The target is a bacterial DUF2383 domain-containing protein. Its binding site is mostly helical, with hydrophobic side chains lying among serines and charged residues.

Target sequence: MEITEVNMSGNEAKTLKNLIHECCDAEEFYQEAAETTDDAGMRRLYSEMKDVHSPIIADLSGQVKNLGEKPDIETTLLGDITSSFGALKAALSTHTDVSLVKSLEEVELKLLQDFYSLYKNDDAVSDETRNILKYHIGMLKEAYAKMKEARQVIVSSVAAA

Starting design, a 94-residue minibinder: LFVIAIRFYIEEAEELIRRARASSDPEEAEALRKAAKLLLKQLLSAVNKRLAALEKKAKGGDEDVEEEIKELRKLRKEIKDLIEEVEEMERRAQ

Structure prediction before any mutation:
Amino acid sequence: MEITEVNMSGNEAKTLKNLIHECCDAEEFYQEAAETTDDAGMRRLYSEMKDVHSPIIADLSGQVKNLGEKPDIETTLLGDITSSFGALKAALSTHTDVSLVKSLEEVELKLLQDFYSLYKNDDAVSDETRNILKYHIGMLKEAYAKMKEARQVIVSSVAAA
Amino acid sequence: LFVIAIRFYIEEAEELIRRARASSDPEEAEALRKAAKLLLKQLLSAVNKRLAALEKKAKGGDEDVEEEIKELRKLRKEIKDLIEEVEEMERRAQ
């Protein structure tokens, strides 16, 4: 009984920290995409999408604190790769925005799938956490749809050119 | 998420290589090859660093990391193959 309750709370906090890291990494990727592109419309899109994830990070971090643990708000994604964006900017092409949008659509799909997988697992999270996940799943569905549409538009534009 | 970012950069390195092969300007081709190799070497370093951290977690019994380790090992092979390709292109240009 007590071991089960401790394992569930510990696993819940660990899983939420993993989602926080994914969201922080998504913000970093969007920020770097915004700094890379020379297209003002694409830069605005990447910046807007970066901002979608801040409320998610805040809510999940609050829930980690409620579970008695310290939230770990650190990005893991791009430390050593940041200088690679500099090299990429020097050789920039229209292919780069196509690739960025495709990758960022995949990022949103991954986030949505990870949130939904945790949401569906009754043994993994408390009801309070499930409600937080449900709310943000709605926002992530919109984020994914927006990036999917952006990919379809940019691929069509390149093909017509 | 790390895997998605690495795949993005690999695709960009492949585009630089393709442009280098297609270029009729020797200075442009050289610049593109250098950019591709710089990017690929930085990717290899980042992947090796991430793999070391994940393999340490796996030794500690963290089963959640095994799929990422498998994916990164595949990507590392791709990166190494691309570096060899660029180095062959450099030798042929000399």

The binder's first helix lies against target residues including F29, F85, L88 and V107, while its second meets target D80, I81, S83 and S84. All structures and outcomes here are computed, not measured, and changes in binding reflect how a model rates each predicted interface. Each round mutates the baseline, the best design so far.

## Round 1

What does E30A/A31D/Q42K do to the starting design?

It lowers predicted affinity, so the baseline stays. On helix 2, Q42 hydrogen-bonds to target S83 and S84, including the latter's backbone. Lysine still bonds to S84 but loses S83 and the backbone bond, which may explain the drop. Binder positions 30 and 31 make no lasting target contact.

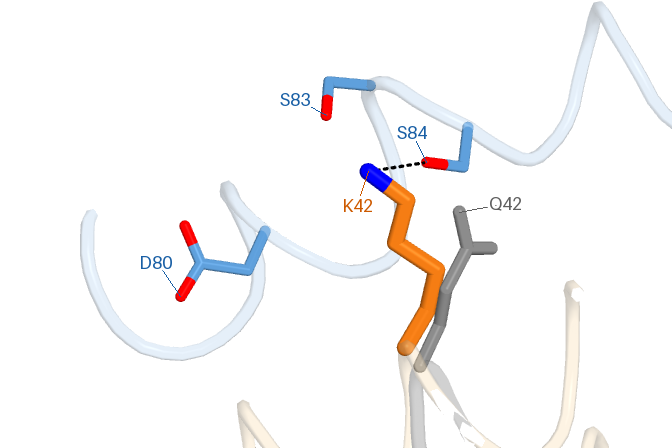
Q42K beside target D80, S83 and S84, with the old side chain gray, the new one orange and target residues blue. In every panel, a dashed line is a polar contact in that particular model; the description keeps to bonds found in a majority of the models.

## Round 2

How does Y9M/E12Q/L38D fare?

It is a better predicted binder and becomes the baseline. On helix 1, M9 keeps tyrosine's contacts with target I81 and F85, exchanging L88 for S84. Q12 retains target L88 and S99 but loses glutamate's hydrogen bonds to H95 and T96. Binder position 38 hardly participates either way. Flexible methionine may fit more easily than a ring, though no mutation is tested alone.

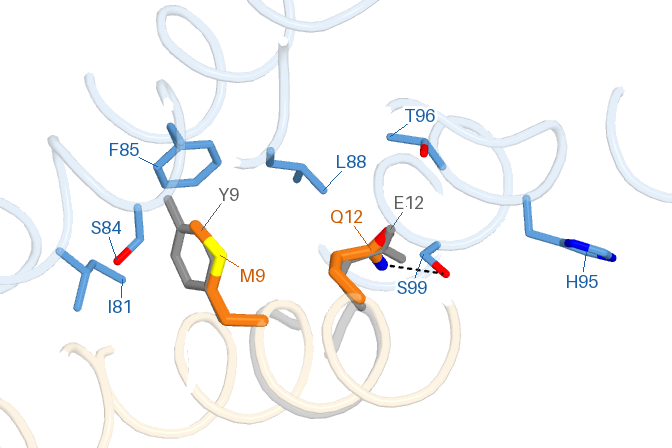
Y9M/E12Q with target I81, S84, F85, L88 and S99.

## Round 3

Where does L1I/E15S/R50I rank?

It ranks far lower and is dropped. Binder L1 rests on target D25 and V107, and isoleucine adds E22, K110 and L111. I50 keeps target L77 and adds I81. However, S15 loses target S93, and binder E11 and R19 lose hydrogen bonds to target S99 and A91, perhaps outweighing the extra packing.

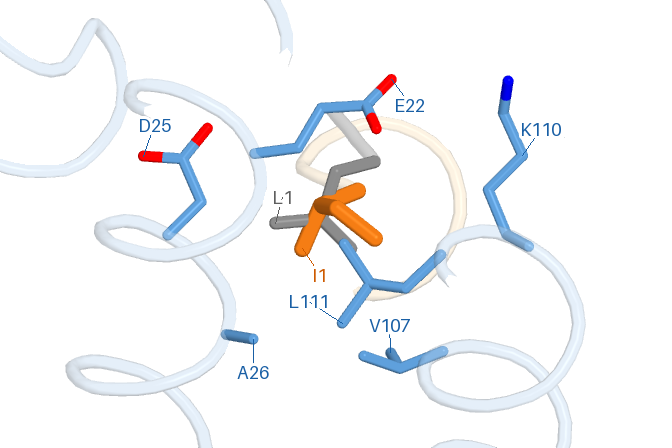
L1I among target E22, D25, V107, K110 and L111.

## Round 4

What follows from the aromatic mutations F2Y/I4F/M9F?

The variant is less likely to bind, by the model, and is set aside. Along helix 1, Y2 adds target I81 to L77, F4 loses target S103, and F9 meets the same residues as methionine. Rigid rings might disturb the neighbouring helix, where binder K49 and R50 stop packing against target D80 and L77.

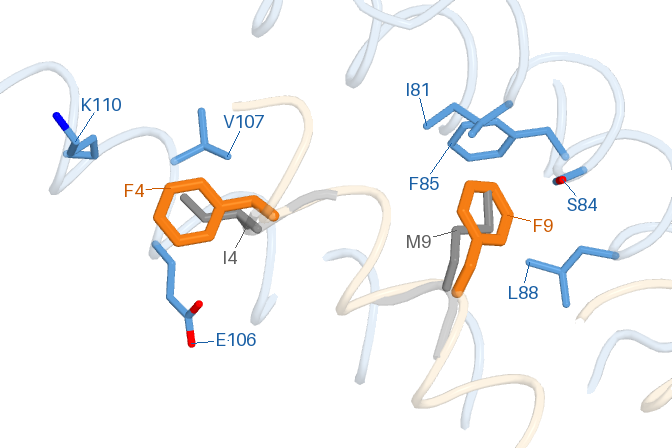
I4F/M9F near target I81, F85, E106 and V107.

## Round 5

How does M9D/Q42Y affect predicted affinity?

It is much lower, and the baseline holds. D9 hydrogen-bonds to target S84 but abandons I81 and F85, hydrophobic neighbours that probably suit a charge poorly. Y42 trades glutamine's hydrogen bonds with target S84 for bonds to S83 and the D80 backbone.

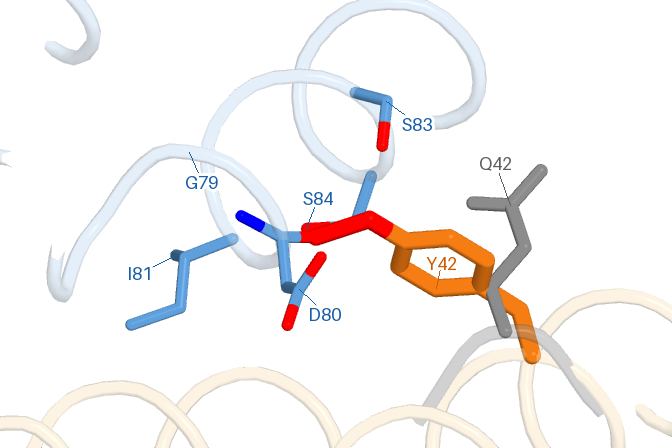
Q42Y beside target D80, S83 and S84.

## Round 6

What happens with E15S/R19L?

The result is a poorer predicted binder and is not kept. Late in helix 1, E15 leans on target S93 and R19 hydrogen-bonds to the backbone of target A91. Both contacts disappear, suggesting that long polar side chains help reach this edge of the site.

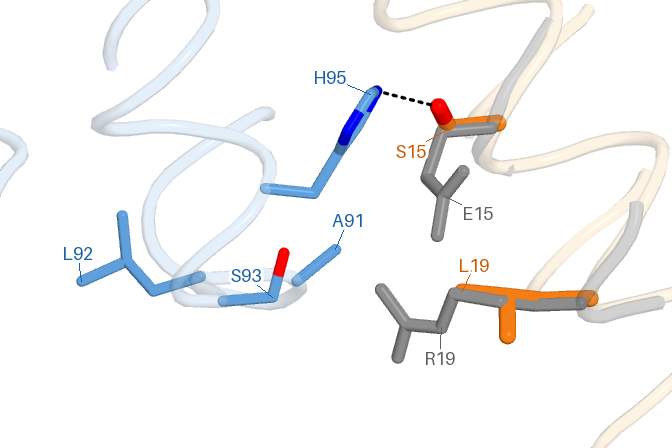
E15S/R19L near target A91, S93 and H95.

## Round 7

How does L1F/Q12N/R18L compare with the baseline?

It ranks much lower and is discarded. F1 extends leucine's contacts to target E22, A26, K110 and L111. N12 keeps target L88 and S99 and adds a hydrogen bond to T96, while binder position 18 stays off the interface. Binder I4 loses target K110 and binder E11 loses target S99, but the contacts do not clearly explain so large a fall.

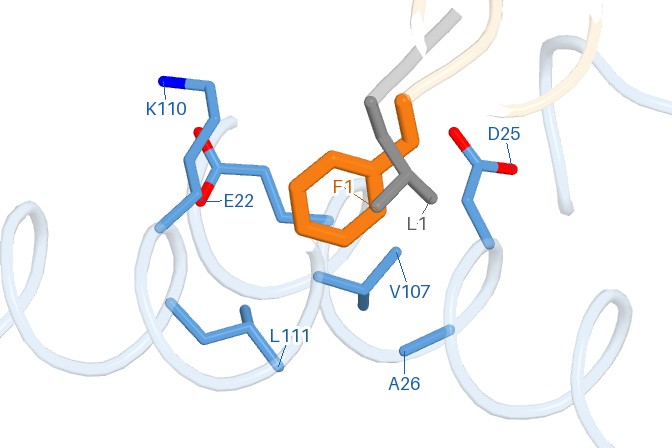
L1F among target E22, A26, K110 and L111.

## Round 8

What is the effect of L1M/L16M?

Predicted affinity is higher, making this the new baseline. M1 keeps target D25 and V107 and also reaches E22 and L111. Binder L16 only grazed target A91, whereas M16 settles against both A91 and L88. Methionine's unbranched reach may help at either end of helix 1, or both.

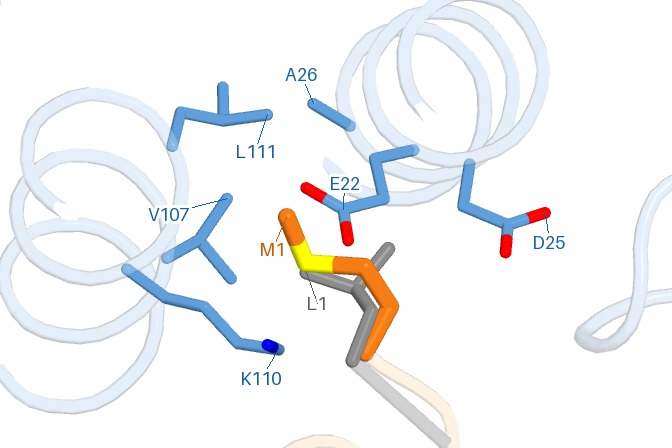
L1M with target E22, D25, V107 and L111.

## Round 9

What comes of A5G/A46G/E71Q?

Binding is far less likely, by the model, so the baseline stands. The binder adopts a different pose, with G5 making a backbone hydrogen bond to target D25 in place of alanine's packing against F29. Binder position 46 remains marginal, and 71 stays out of contact. Glycine may both remove packing and loosen the helices.

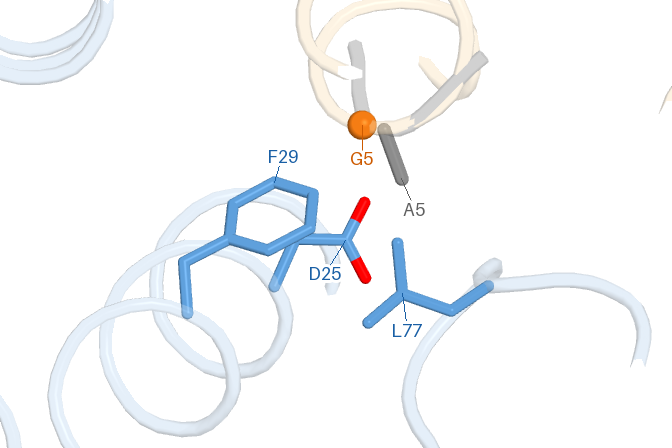
A5G near target D25, F29 and L77, with the old binder overlaid on the new pose.

## Round 10

Where does M1L/I4V place?

It ranks lower and is not adopted. L1 gains target A26 but loses E22 and L111, while V4 retains isoleucine's partners, target S103, E106 and V107. This fits a benefit from methionine's reach, although the smaller valine could also matter.

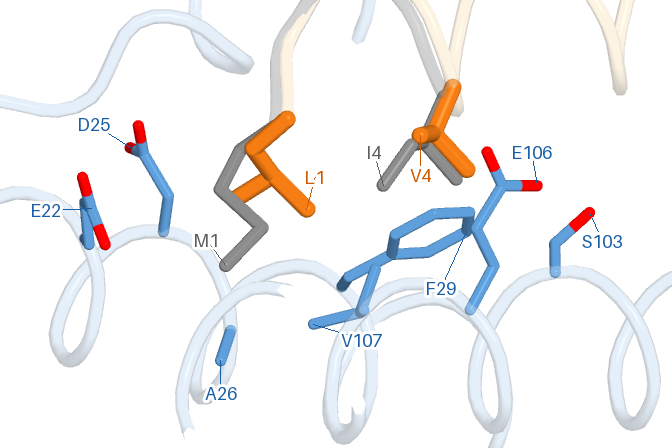
M1L/I4V beside target E22, D25, S103 and V107.

## Round 11

How does the design respond to F8V/M9F/R19P?

It becomes a far poorer predicted binder, and the mutations are dropped. Binder F8 had nestled among target F29, F85, L88, S99 and L100. In a different pose, V8 meets only target S103, F9 moves from target S84 and F85 to L92 and S99, and P19 loses contact. Both the missing ring and proline's tendency to break helices are plausible causes.

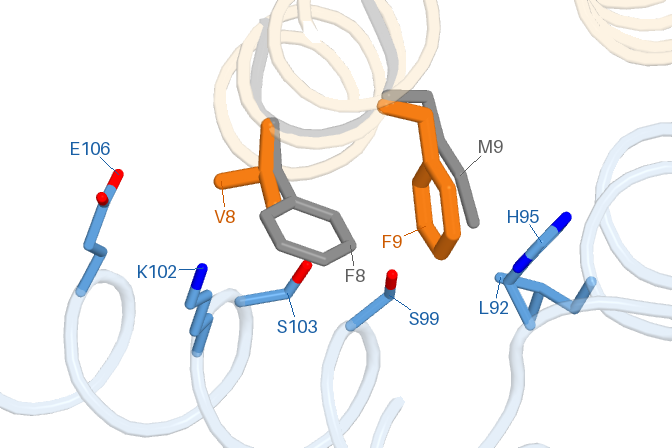
F8V/M9F near target L92, S99 and S103, with the old binder overlaid on the new pose.

## Round 12

What does I4R/M9H do?

It ranks far lower, leaving the baseline unchanged. The model cannot place the binder reliably, so new contacts are unknown. Charged or polar replacements may disrupt the packing of I4 against target V107 and of M9 against target F85.

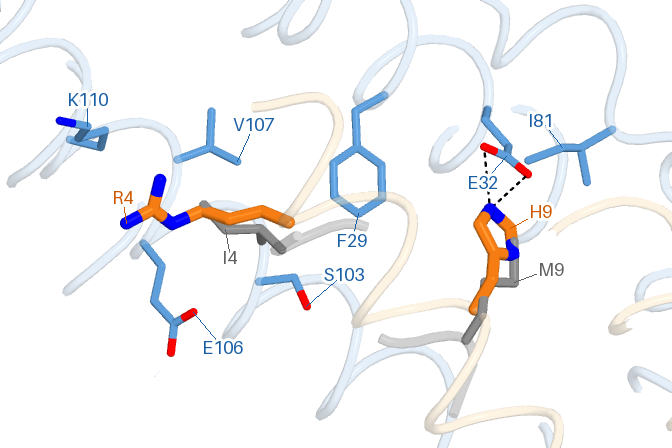
I4R/M9H with target F29, I81, E106 and V107.

## Round 13

How does A5S/K49A turn out?

Predicted affinity is much lower, and neither mutation is kept. S5 still touches target F29, but A49 loses lysine's salt bridge to target D80. The cost could come from that lost charge pair, from placing a hydroxyl against a hydrophobic ring, or both.

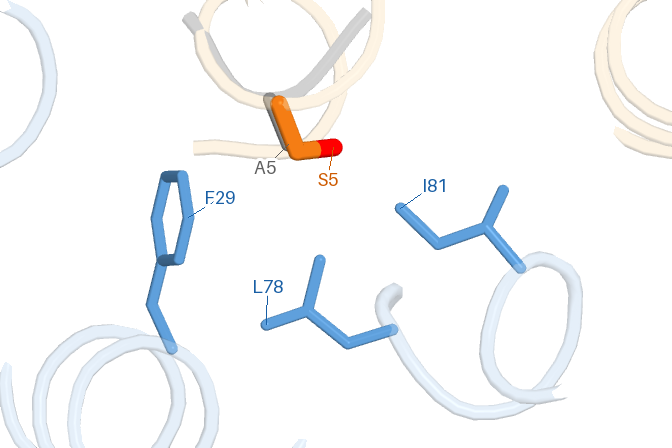
A5S beside target F29, L78 and I81.

## Round 14

What does the model make of M9Q/Q12R/R50W?

It finds binding much less likely, so the baseline remains. Previously, M9 met target S84 and F85, Q12 met target L88 and S99, and R50 met target L77. Bulkier residues at binder positions 12 and 50 might crowd the interface, but no dependable pose emerges to show this.

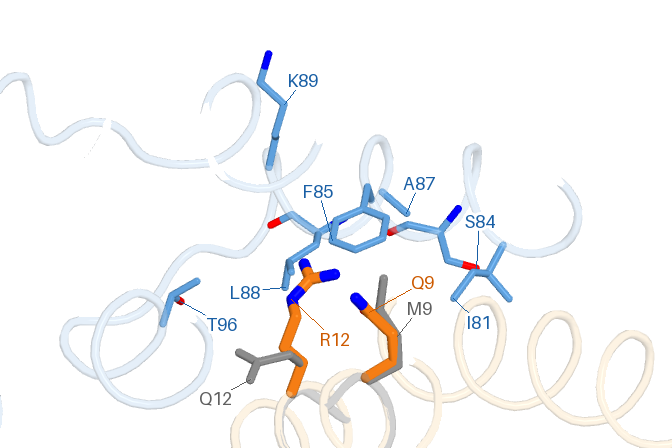
M9Q/Q12R near target S84, F85 and L88, with the variant overlaid on the baseline's pose.

## Round 15

Where does A5L/F8A/R50Y land?

It ranks far below the baseline and is set aside. The pose shifts: L5 stays against target F29, but A8 merely brushes target S99 and S103, and Y50 loses target L77. A larger neighbour apparently does not make up for F8's missing ring in this combination.

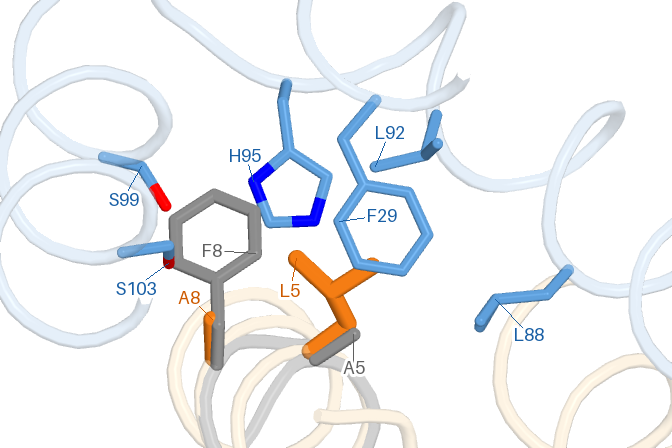
A5L/F8A near target F29, L88 and S99, with the old binder overlaid on the new pose.

## Round 16

What results from F2V/F8T/L39V?

This is a much poorer predicted binder and goes no further. V2 nearly loses target L77, and V39 switches from target S84 to L88. T8 keeps target F29 and hydrogen-bonds to S103 but gives up F85, L88, S99 and L100. The new bond probably cannot repay the lost hydrophobic packing.

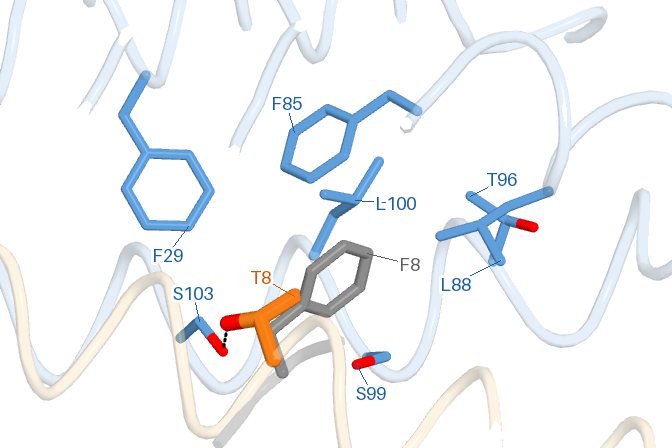
F8T among target F29, F85, L88, L100 and S103.

## Round 17

How does M1S/K49L/R50Y perform?

Its predicted affinity is far lower, and it is dropped. No reliable pose is found. Serine probably lacks M1's reach toward target V107 and L111, leucine cannot form K49's salt bridge with target D80, and tyrosine may fit target L77 less well than R50 does.

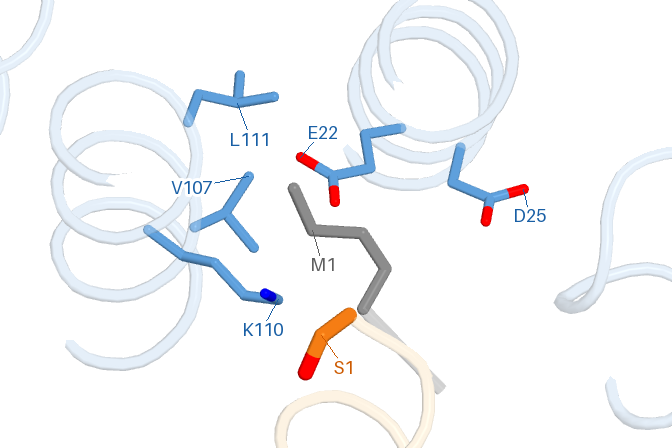
M1S near target E22, D25, V107 and L111, with the variant overlaid on the baseline's pose.

## What the target wants

The best design is the round 8 baseline, carrying L1M/Y9M/E12Q/L16M/L38D. It is a far better predicted binder than the starting design.

Final sequence: MFVIAIRFMIEQAEEMIRRARASSDPEEAEALRKAAKDLLKQLLSAVNKRLAALEKKAKGGDEDVEEEIKELRKLRKEIKDLIEEVEEMERRAQ

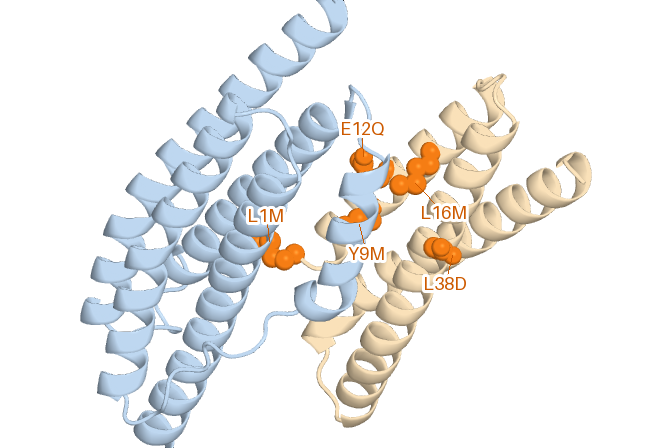
The final complex, with the target pale blue, the binder pale orange and side chains that differ from the start as orange spheres.

Because mutations always come in groups, preferences at single positions are inferences. The predictions favor a hydrophobic face along helix 1, centred on an aromatic F8 against target F29, F85, L88 and L100. Around it, they favor F2 against target L77, I4 against target V107, a small A5 against target F29, and flexible methionines at binder positions 1, 9 and 16.

They also favor polar contacts bordering that face: Q12 with target S99, R19 with the target A91 backbone, Q42 with target S84, and a positive K49 opposite target D80. They weigh against shrinking F8, putting polar or charged residues at binder positions 4 and 9, introducing glycine or proline into the helices, and adding bulk merely to touch more of the target.